# Editing a minibinder against OsmC

The target is the archaeal osmotically inducible protein OsmC.

Target sequence: MATSPSHMHPLQESTAPRSSMQGRVEWTGGHGLKCINSNEQSLDLDWEDGPSPMQVTLQMIGACSLVDVVVGLKDRTFTDAWVEMDSIRAESSPRVFKSVEMVYHVRGDIPEKLLHRIIEKSHEKYCSVSNMFTDVNMTFSSVVHRD

Starting binder sequence: SSNEEAIREYEEMIRIAEEAGDEDAAAFARFLFDPFERARREAGDDEFEISEEELADDYRDFMDFFEENAADQ

Co-folded model of the target and the binder:
Amino acid sequence: MATSPSHMHPLQESTAPRSSMQGRVEWTGGHGLKCINSNEQSLDLDWEDGPSPMQVTLQMIGACSLVDVVVGLKDRTFTDAWVEMDSIRAESSPRVFKSVEMVYHVRGDIPEKLLHRIIEKSHEKYCSVSNMFTDVNMTFSSVVHRD
Amino acid sequence: SSNEEAIREYEEMIRIAEEAGDEDAAAFARFLFDPFERARREAGDDEFEISEEELADDYRDFMDFFEENAADQ
């Protein structure tokens, strides 16, 4: 999609449907689902044994913003970057996320202030996935690991 | 065009940071610039235009970072 270098930041071309995105989800028997994108790449889910749709949704919040961290730090030297997430869901249906706590980790000689501001800007503006969750209490923190 | 003006604004942010010797502020300015450049490539220069509000928000965020980082040094 909009595409097309497989990026998240809202990003549209030359005649109307550039802003569109298509996908397909197939039941594969039992508790299995196969999610297929327009490039015929796939992910497998299992709503009983995992990964479940809500587990993957949580992970995509993290994945979306971690891209911003890696891109924002591209001129610096680091060896690892990851995000840990802890969520709370509503006790009754629909069991939406009520809060998501996110802790970003980077191993490298990275200024903590720079990392913090990249994370803030990502969630404020650039991370499309997290911006769809306007009623969710999201909190962020970061840790820089130096050897 | 307005894209040319936006490019000049982002380049000015980078220049401000580099003239001050502030590598962190320069990195942040480039981080703000990257999504603009990517959107232009994907949409095509003729189809993409950043809003004045979005550009002003980025400039304010850069200046907030730059001024805060300079005060801490």

All structures and binding changes described here are computed predictions, not experimental observations.

1. E54P/D61R, in the binder's third helix, is predicted to disfavor binding to the target. Neither this mutant nor the starting binder can be placed reliably on OsmC, so contacts cannot explain the loss. Proline may disrupt the helix, but its effect cannot be separated from the charge reversal at position 61. The starting binder remains the parent sequence.

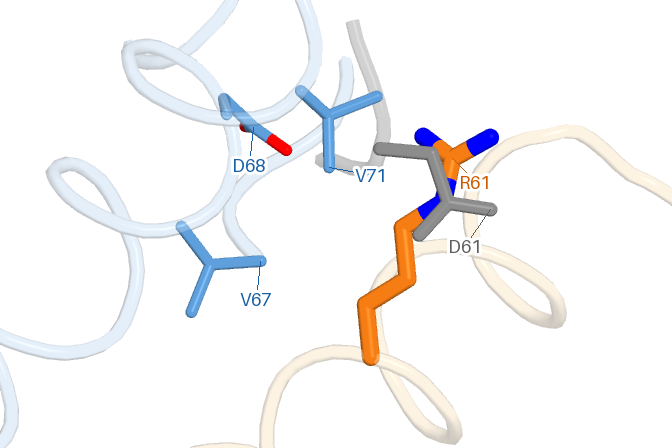
D61R near target Val67, Asp68 and Val71, with the old binder laid onto the new pose, the old side chain in gray, the new one in orange and target residues in blue. Throughout, dashed lines are the polar contacts of just the one model drawn; some don't hold up in repeat predictions, and the text doesn't count them.

2. Once D64E is made, the modelled interaction with the target stays about as it is in the parent sequence. The longer acidic side chain, on helix 3, only grazes target Arg117 and forms no salt bridge with it. The edit is not kept.

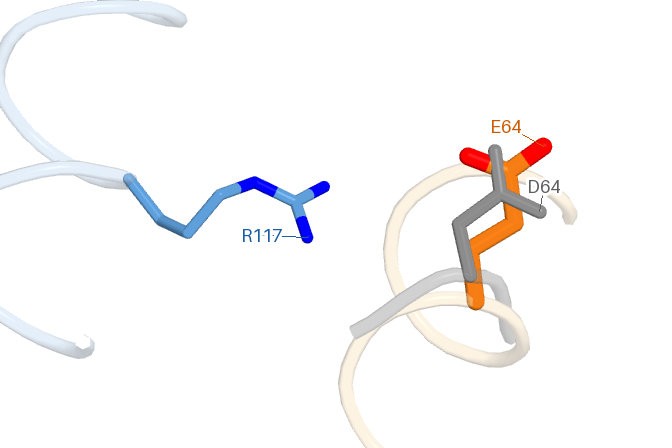
D64E beside target Arg117.

3. As far as predicted binding goes, E23N/F65L is neutral. On helix 2, binder Asn23 makes a backbone hydrogen bond to target Arg76, while on helix 3 binder Leu65 rests against target Arg117. The parent sequence has no dependable pose for comparison, so these contacts may not be gains. Neither edit is retained.

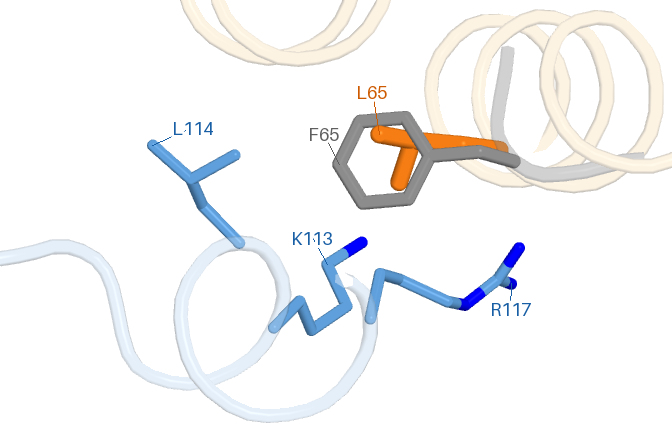
F65L with target Lys113, Leu114 and Arg117.

4. Computationally, the mutant carrying D61Y binds comparably to the parent sequence. Exchanging an acid for an aromatic ring on helix 3 leaves the binder's placement uncertain, with no contacts to interpret. Binder Asp61 stays.

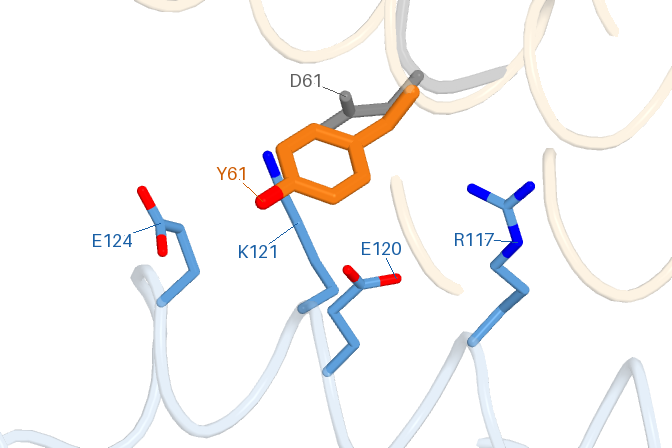
D61Y with target Arg117, Glu120, Lys121 and Glu124.

5. Against the parent sequence, P35A/A43R is predicted to leave binding essentially unchanged. Both edits lie in helix 2, where binder Ala35 touches target Tyr126 and binder Arg43 finds no lasting partner. Replacing the proline with a small side chain brings no evident benefit in this pairing, and both edits are dropped.

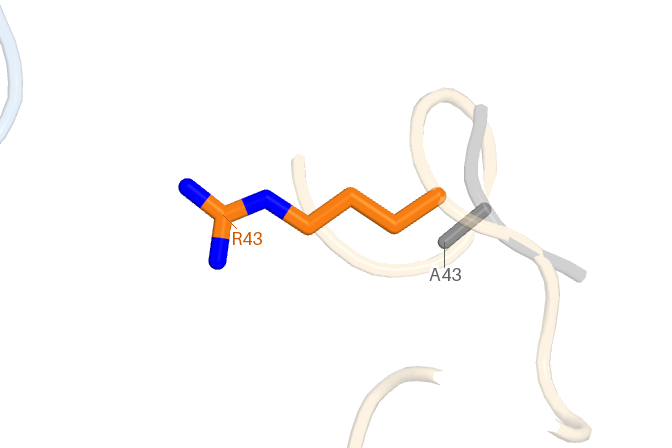
A43R, with the old binder laid onto the new pose and no target residue close enough to draw.

6. P35M, within helix 2, is predicted to favor binding to the target. Where the proline version has no settled pose, binder Met35 now nestles against target Val71 and Tyr126. Alanine at this position reaches only the tyrosine, so the gain probably comes from a longer nonpolar side chain spanning the patch, more than from losing proline. This mutant becomes the parent sequence.

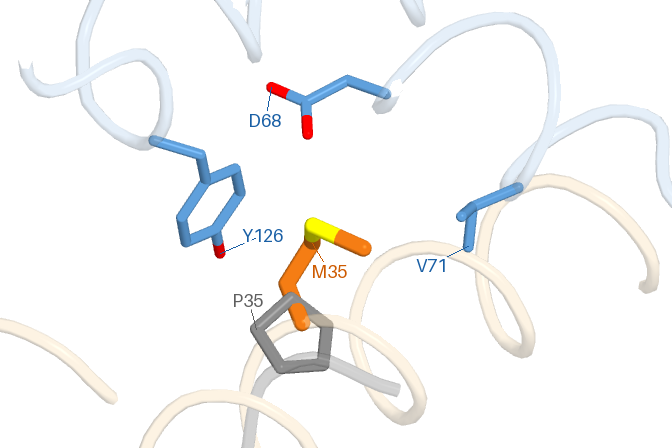
P35M with target Asp68, Val71 and Tyr126.

7. With R38H in place, the predicted interaction is roughly preserved. Binder Arg38, on helix 2, forms a salt bridge with target Asp68, whereas histidine makes no persistent contact. Binder Leu32 meanwhile gains contact with target Tyr126. That packing may offset the loss, or the bridge may contribute little. The parent sequence keeps its arginine.

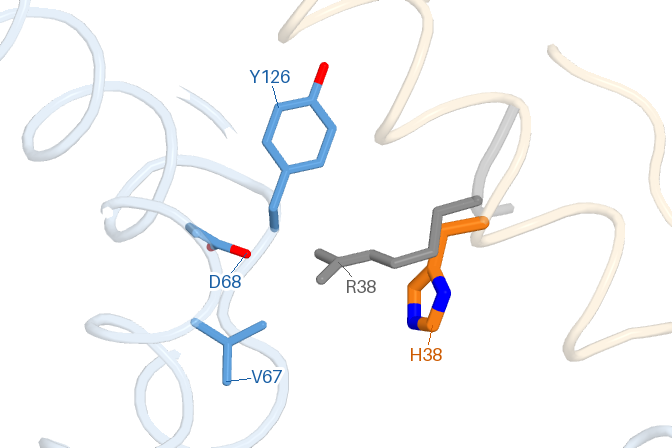
R38H with target Val67, Asp68 and Tyr126.

8. For modelled binding to the target, E54D is neutral. Binder Glu54, on helix 3, lies against target Lys125, and the shorter aspartate makes both a salt bridge and a backbone hydrogen bond to that lysine. However, binder Phe31 loses its contact with target Tyr126, so the polar gains may be cancelled by poorer packing. The edit is set aside.

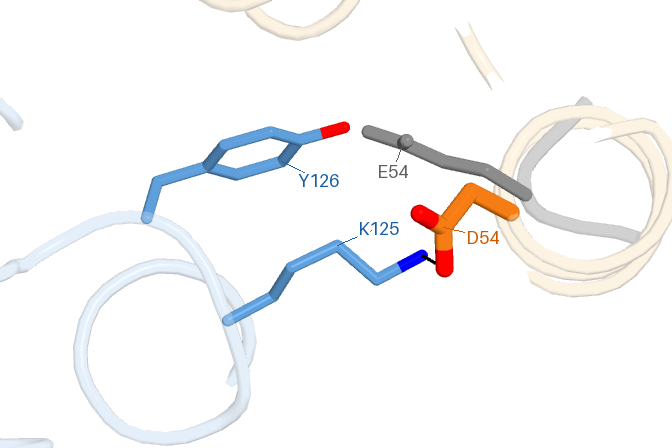
E54D beside target Lys125 and Tyr126.

9. In the computation, the E5Y mutant binds about as well as the parent sequence. Position 5 is on helix 1, and neither glutamate nor tyrosine there engages the target steadily. Binder Leu32 again picks up target Tyr126, with no clear benefit. The edit is not carried forward.

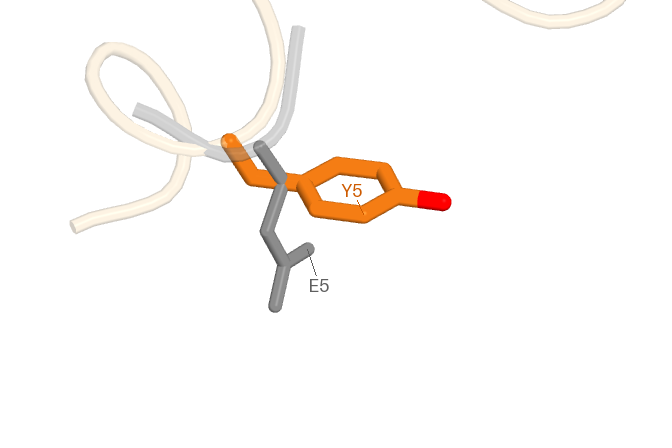
E5Y, with no target residue near enough to be shown.

10. Compared with the parent sequence, A27D is predicted to make a better binder. Binder Ala27, on helix 2, contacts target Leu114, and aspartate keeps that contact while adding a salt bridge to target Arg76. Elsewhere, binder Leu32 meets target Tyr126, and binder Arg38 hydrogen-bonds to that tyrosine's backbone. These gains appear to outweigh any repulsion from nearby target Asp75. A27D joins P35M in the parent sequence.

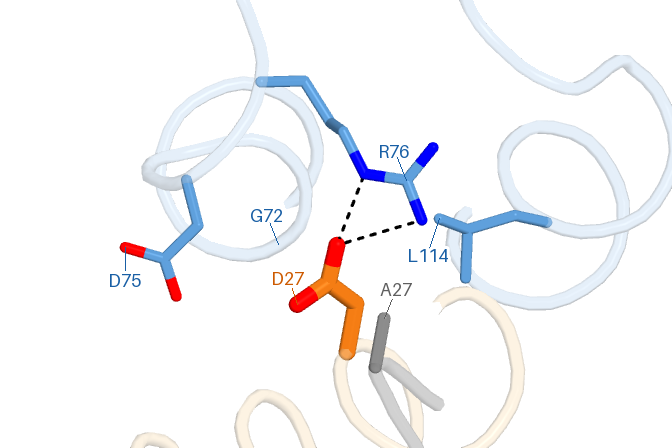
A27D with target Gly72, Asp75, Arg76 and Leu114.

11. D24A, in the binding region of helix 2, is predicted to disfavor binding strongly. Binder Asp24 forms a salt bridge with target Arg76 and sits against target Pro111. Alanine only brushes those residues and target Leu114, and the backbone hydrogen bond from binder Glu23 to target Arg76 also disappears. The aspartate seems to anchor this end of the helix, and it stays.

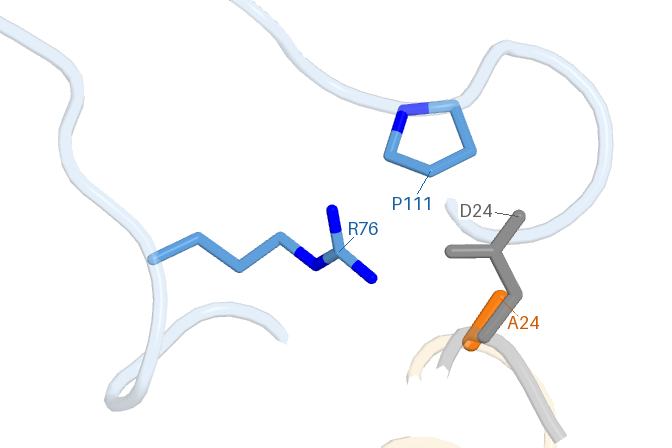
D24A beside target Arg76 and Pro111.

12. Once D24N is made, the modelled interaction is undermined. Asparagine, close to aspartate in shape, maintains the packing against target Pro111 but offers target Arg76 a hydrogen bond in place of a salt bridge. The loss is smaller than with alanine, which suggests that shape and hydrogen bonding supply part of the aspartate's contribution and charge adds more. The parent sequence is unchanged.

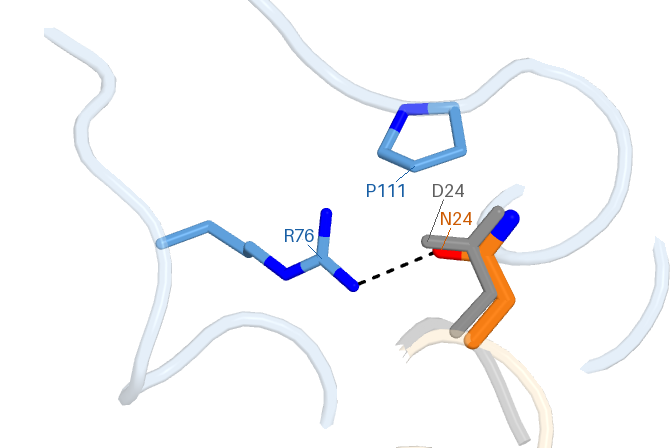
D24N beside target Arg76 and Pro111.

13. As far as predicted binding goes, F28Y/F31D is highly detrimental. On helix 2, binder Phe31 fits among target Asp68, Gly72, Ile118, Lys121 and Tyr126, whereas aspartate retains only the glycine contact. Binder Phe28 leans on target Arg117, and tyrosine there also reaches target Leu114 and Ile118. Binder Glu23, Asp27 and Leu32 lose contacts, while binder Met35, Asp61 and Glu68 gain some. Putting a charge where a well-packed ring sat is the likeliest cause, although neither edit is tested alone. Both are discarded.

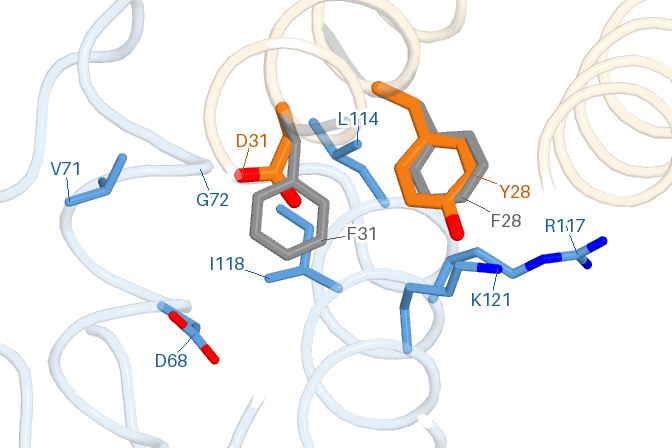
F28Y/F31D with target Asp68, Val71, Gly72, Leu114, Arg117, Ile118 and Lys121.

14. Computationally, the mutant carrying E47Y binds less favorably than the parent sequence. Binder Glu47, in a loop, only skims target Pro17, while tyrosine lies against both Ala16 and Pro17 of the target. Yet binder Arg38 loses its hydrogen bond to the backbone of target Tyr126. The added loop packing may shift the main interface, and the edit is rejected.

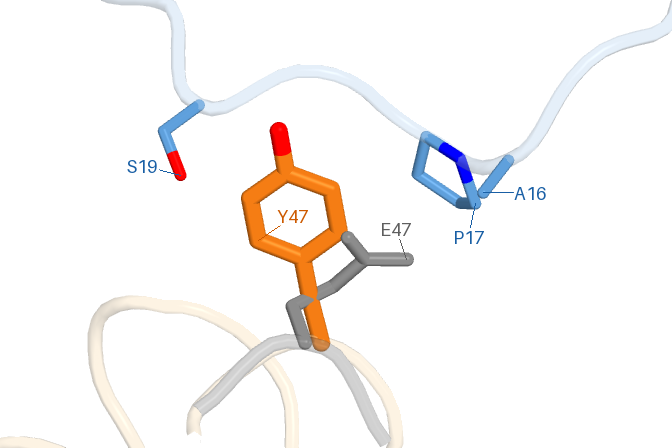
E47Y with target Ala16, Pro17 and Ser19.

15. Against the parent sequence, F31N/D58I is predicted to leave a far poorer binder. The edits remove both the ring of binder Phe31 and the charge of binder Asp58, which links helix 3 to target Lys121 and Lys125 through salt bridges. The mutant can no longer be positioned with confidence. Both mutants lacking Phe31 fare badly, pointing to a need for that ring, though each has another edit that could share the blame. Neither edit is kept.

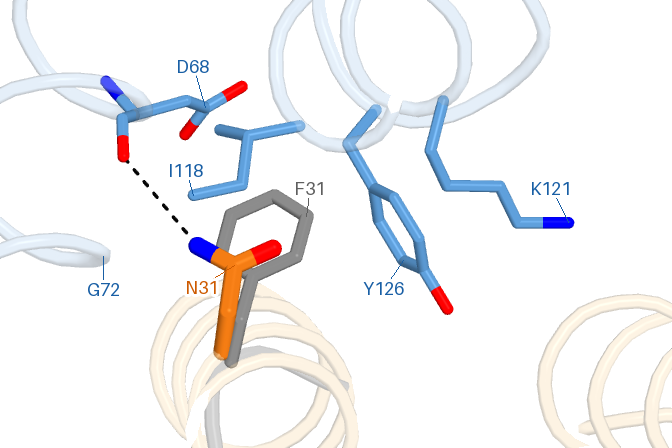
F31N with target Asp68, Gly72, Ile118, Lys121 and Tyr126.

16. E23Y, in helix 2, has a neutral influence on predicted binding. Binder Glu23 hydrogen-bonds to target Arg76 through the backbone, and tyrosine does the same, as does asparagine in an earlier mutant, so the side chain probably matters little. Binder Asp27 slips away from target Leu114 at no apparent cost. The glutamate remains.

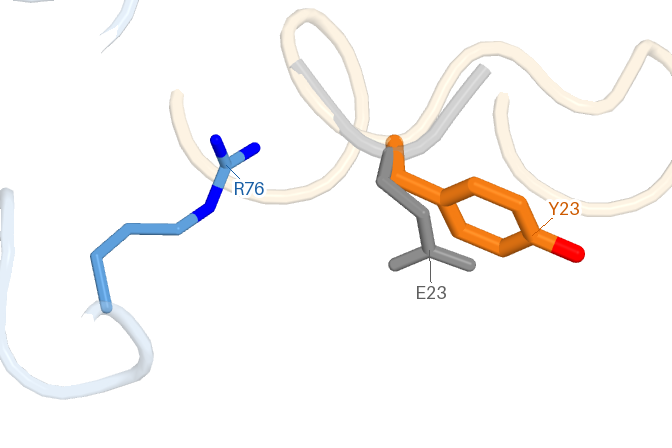
E23Y beside target Arg76.

17. Once L32Q/E54R is made, the predicted interaction is strengthened. On helix 2, binder Leu32 contacts target Lys121 and Tyr126, whereas glutamine hardly reaches the tyrosine. On helix 3, binder Glu54 by now has a salt bridge with target Lys125; arginine still lies against that lysine but brings a like charge close. Both changes look costly locally, but the surroundings rearrange. Binder Asp57 and Asp61 gain salt bridges to target Lys125, and target Lys121 gains contact with binder Phe28 while losing binder Phe31 and Asp58. Binder Asp27 also parts from target Leu114. The new bridges may explain the improvement, though neither edit can be credited alone. Both are carried forward.

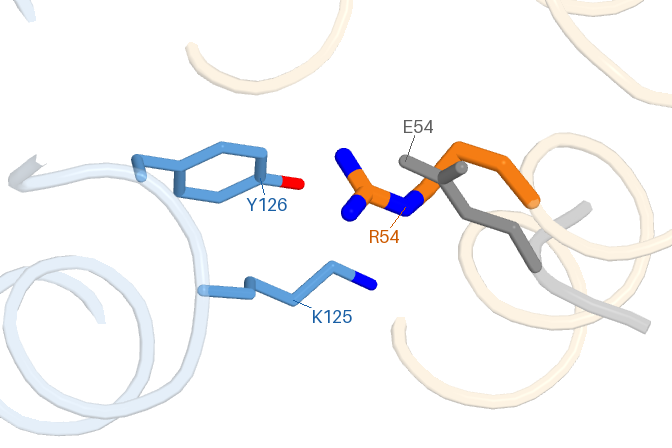
E54R beside target Lys125 and Tyr126.

The best design carries A27D/L32Q/P35M/E54R. It has a confidently modelled interface and is predicted to bind far better than the starting binder.

Final binder sequence: SSNEEAIREYEEMIRIAEEAGDEDAADFARFQFDMFERARREAGDDEFEISEERLADDYRDFMDFFEENAADQ

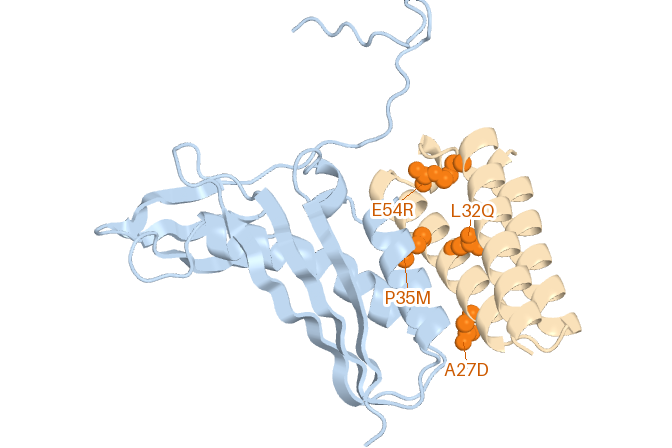
The whole final complex, with the target in pale blue, the binder in pale orange and the side chains that differ from the start as orange spheres.

The predictions favor a binder with large nonpolar side chains at the center of helix 2. Binder Phe31 sits among target Asp68, Gly72, Ile118 and Tyr126, binder Met35 spans target Val71 and Tyr126, and binder Phe28 covers target Leu114, Arg117 and Lys121.

Around this core, they favor acids facing the target's basic residues. The best-supported are binder Asp24 and Asp27, both paired with target Arg76. The final model also pairs binder Asp34 with target Lys74 and, along helix 3, binder Asp57, Asp58 and Asp61 with target Lys125, binder Glu68 with target Arg117, and binder Asp72 with target Lys113. Binder Gln32 and Arg54 are favored as a pair, while binder positions 5, 23 and 38 tolerate the replacements tried.

The predictions argue against removing the charge at binder position 24, putting a bulky aromatic at loop position 47 and, on the evidence of paired edits, replacing binder Phe31 with a small polar residue or placing proline at position 54.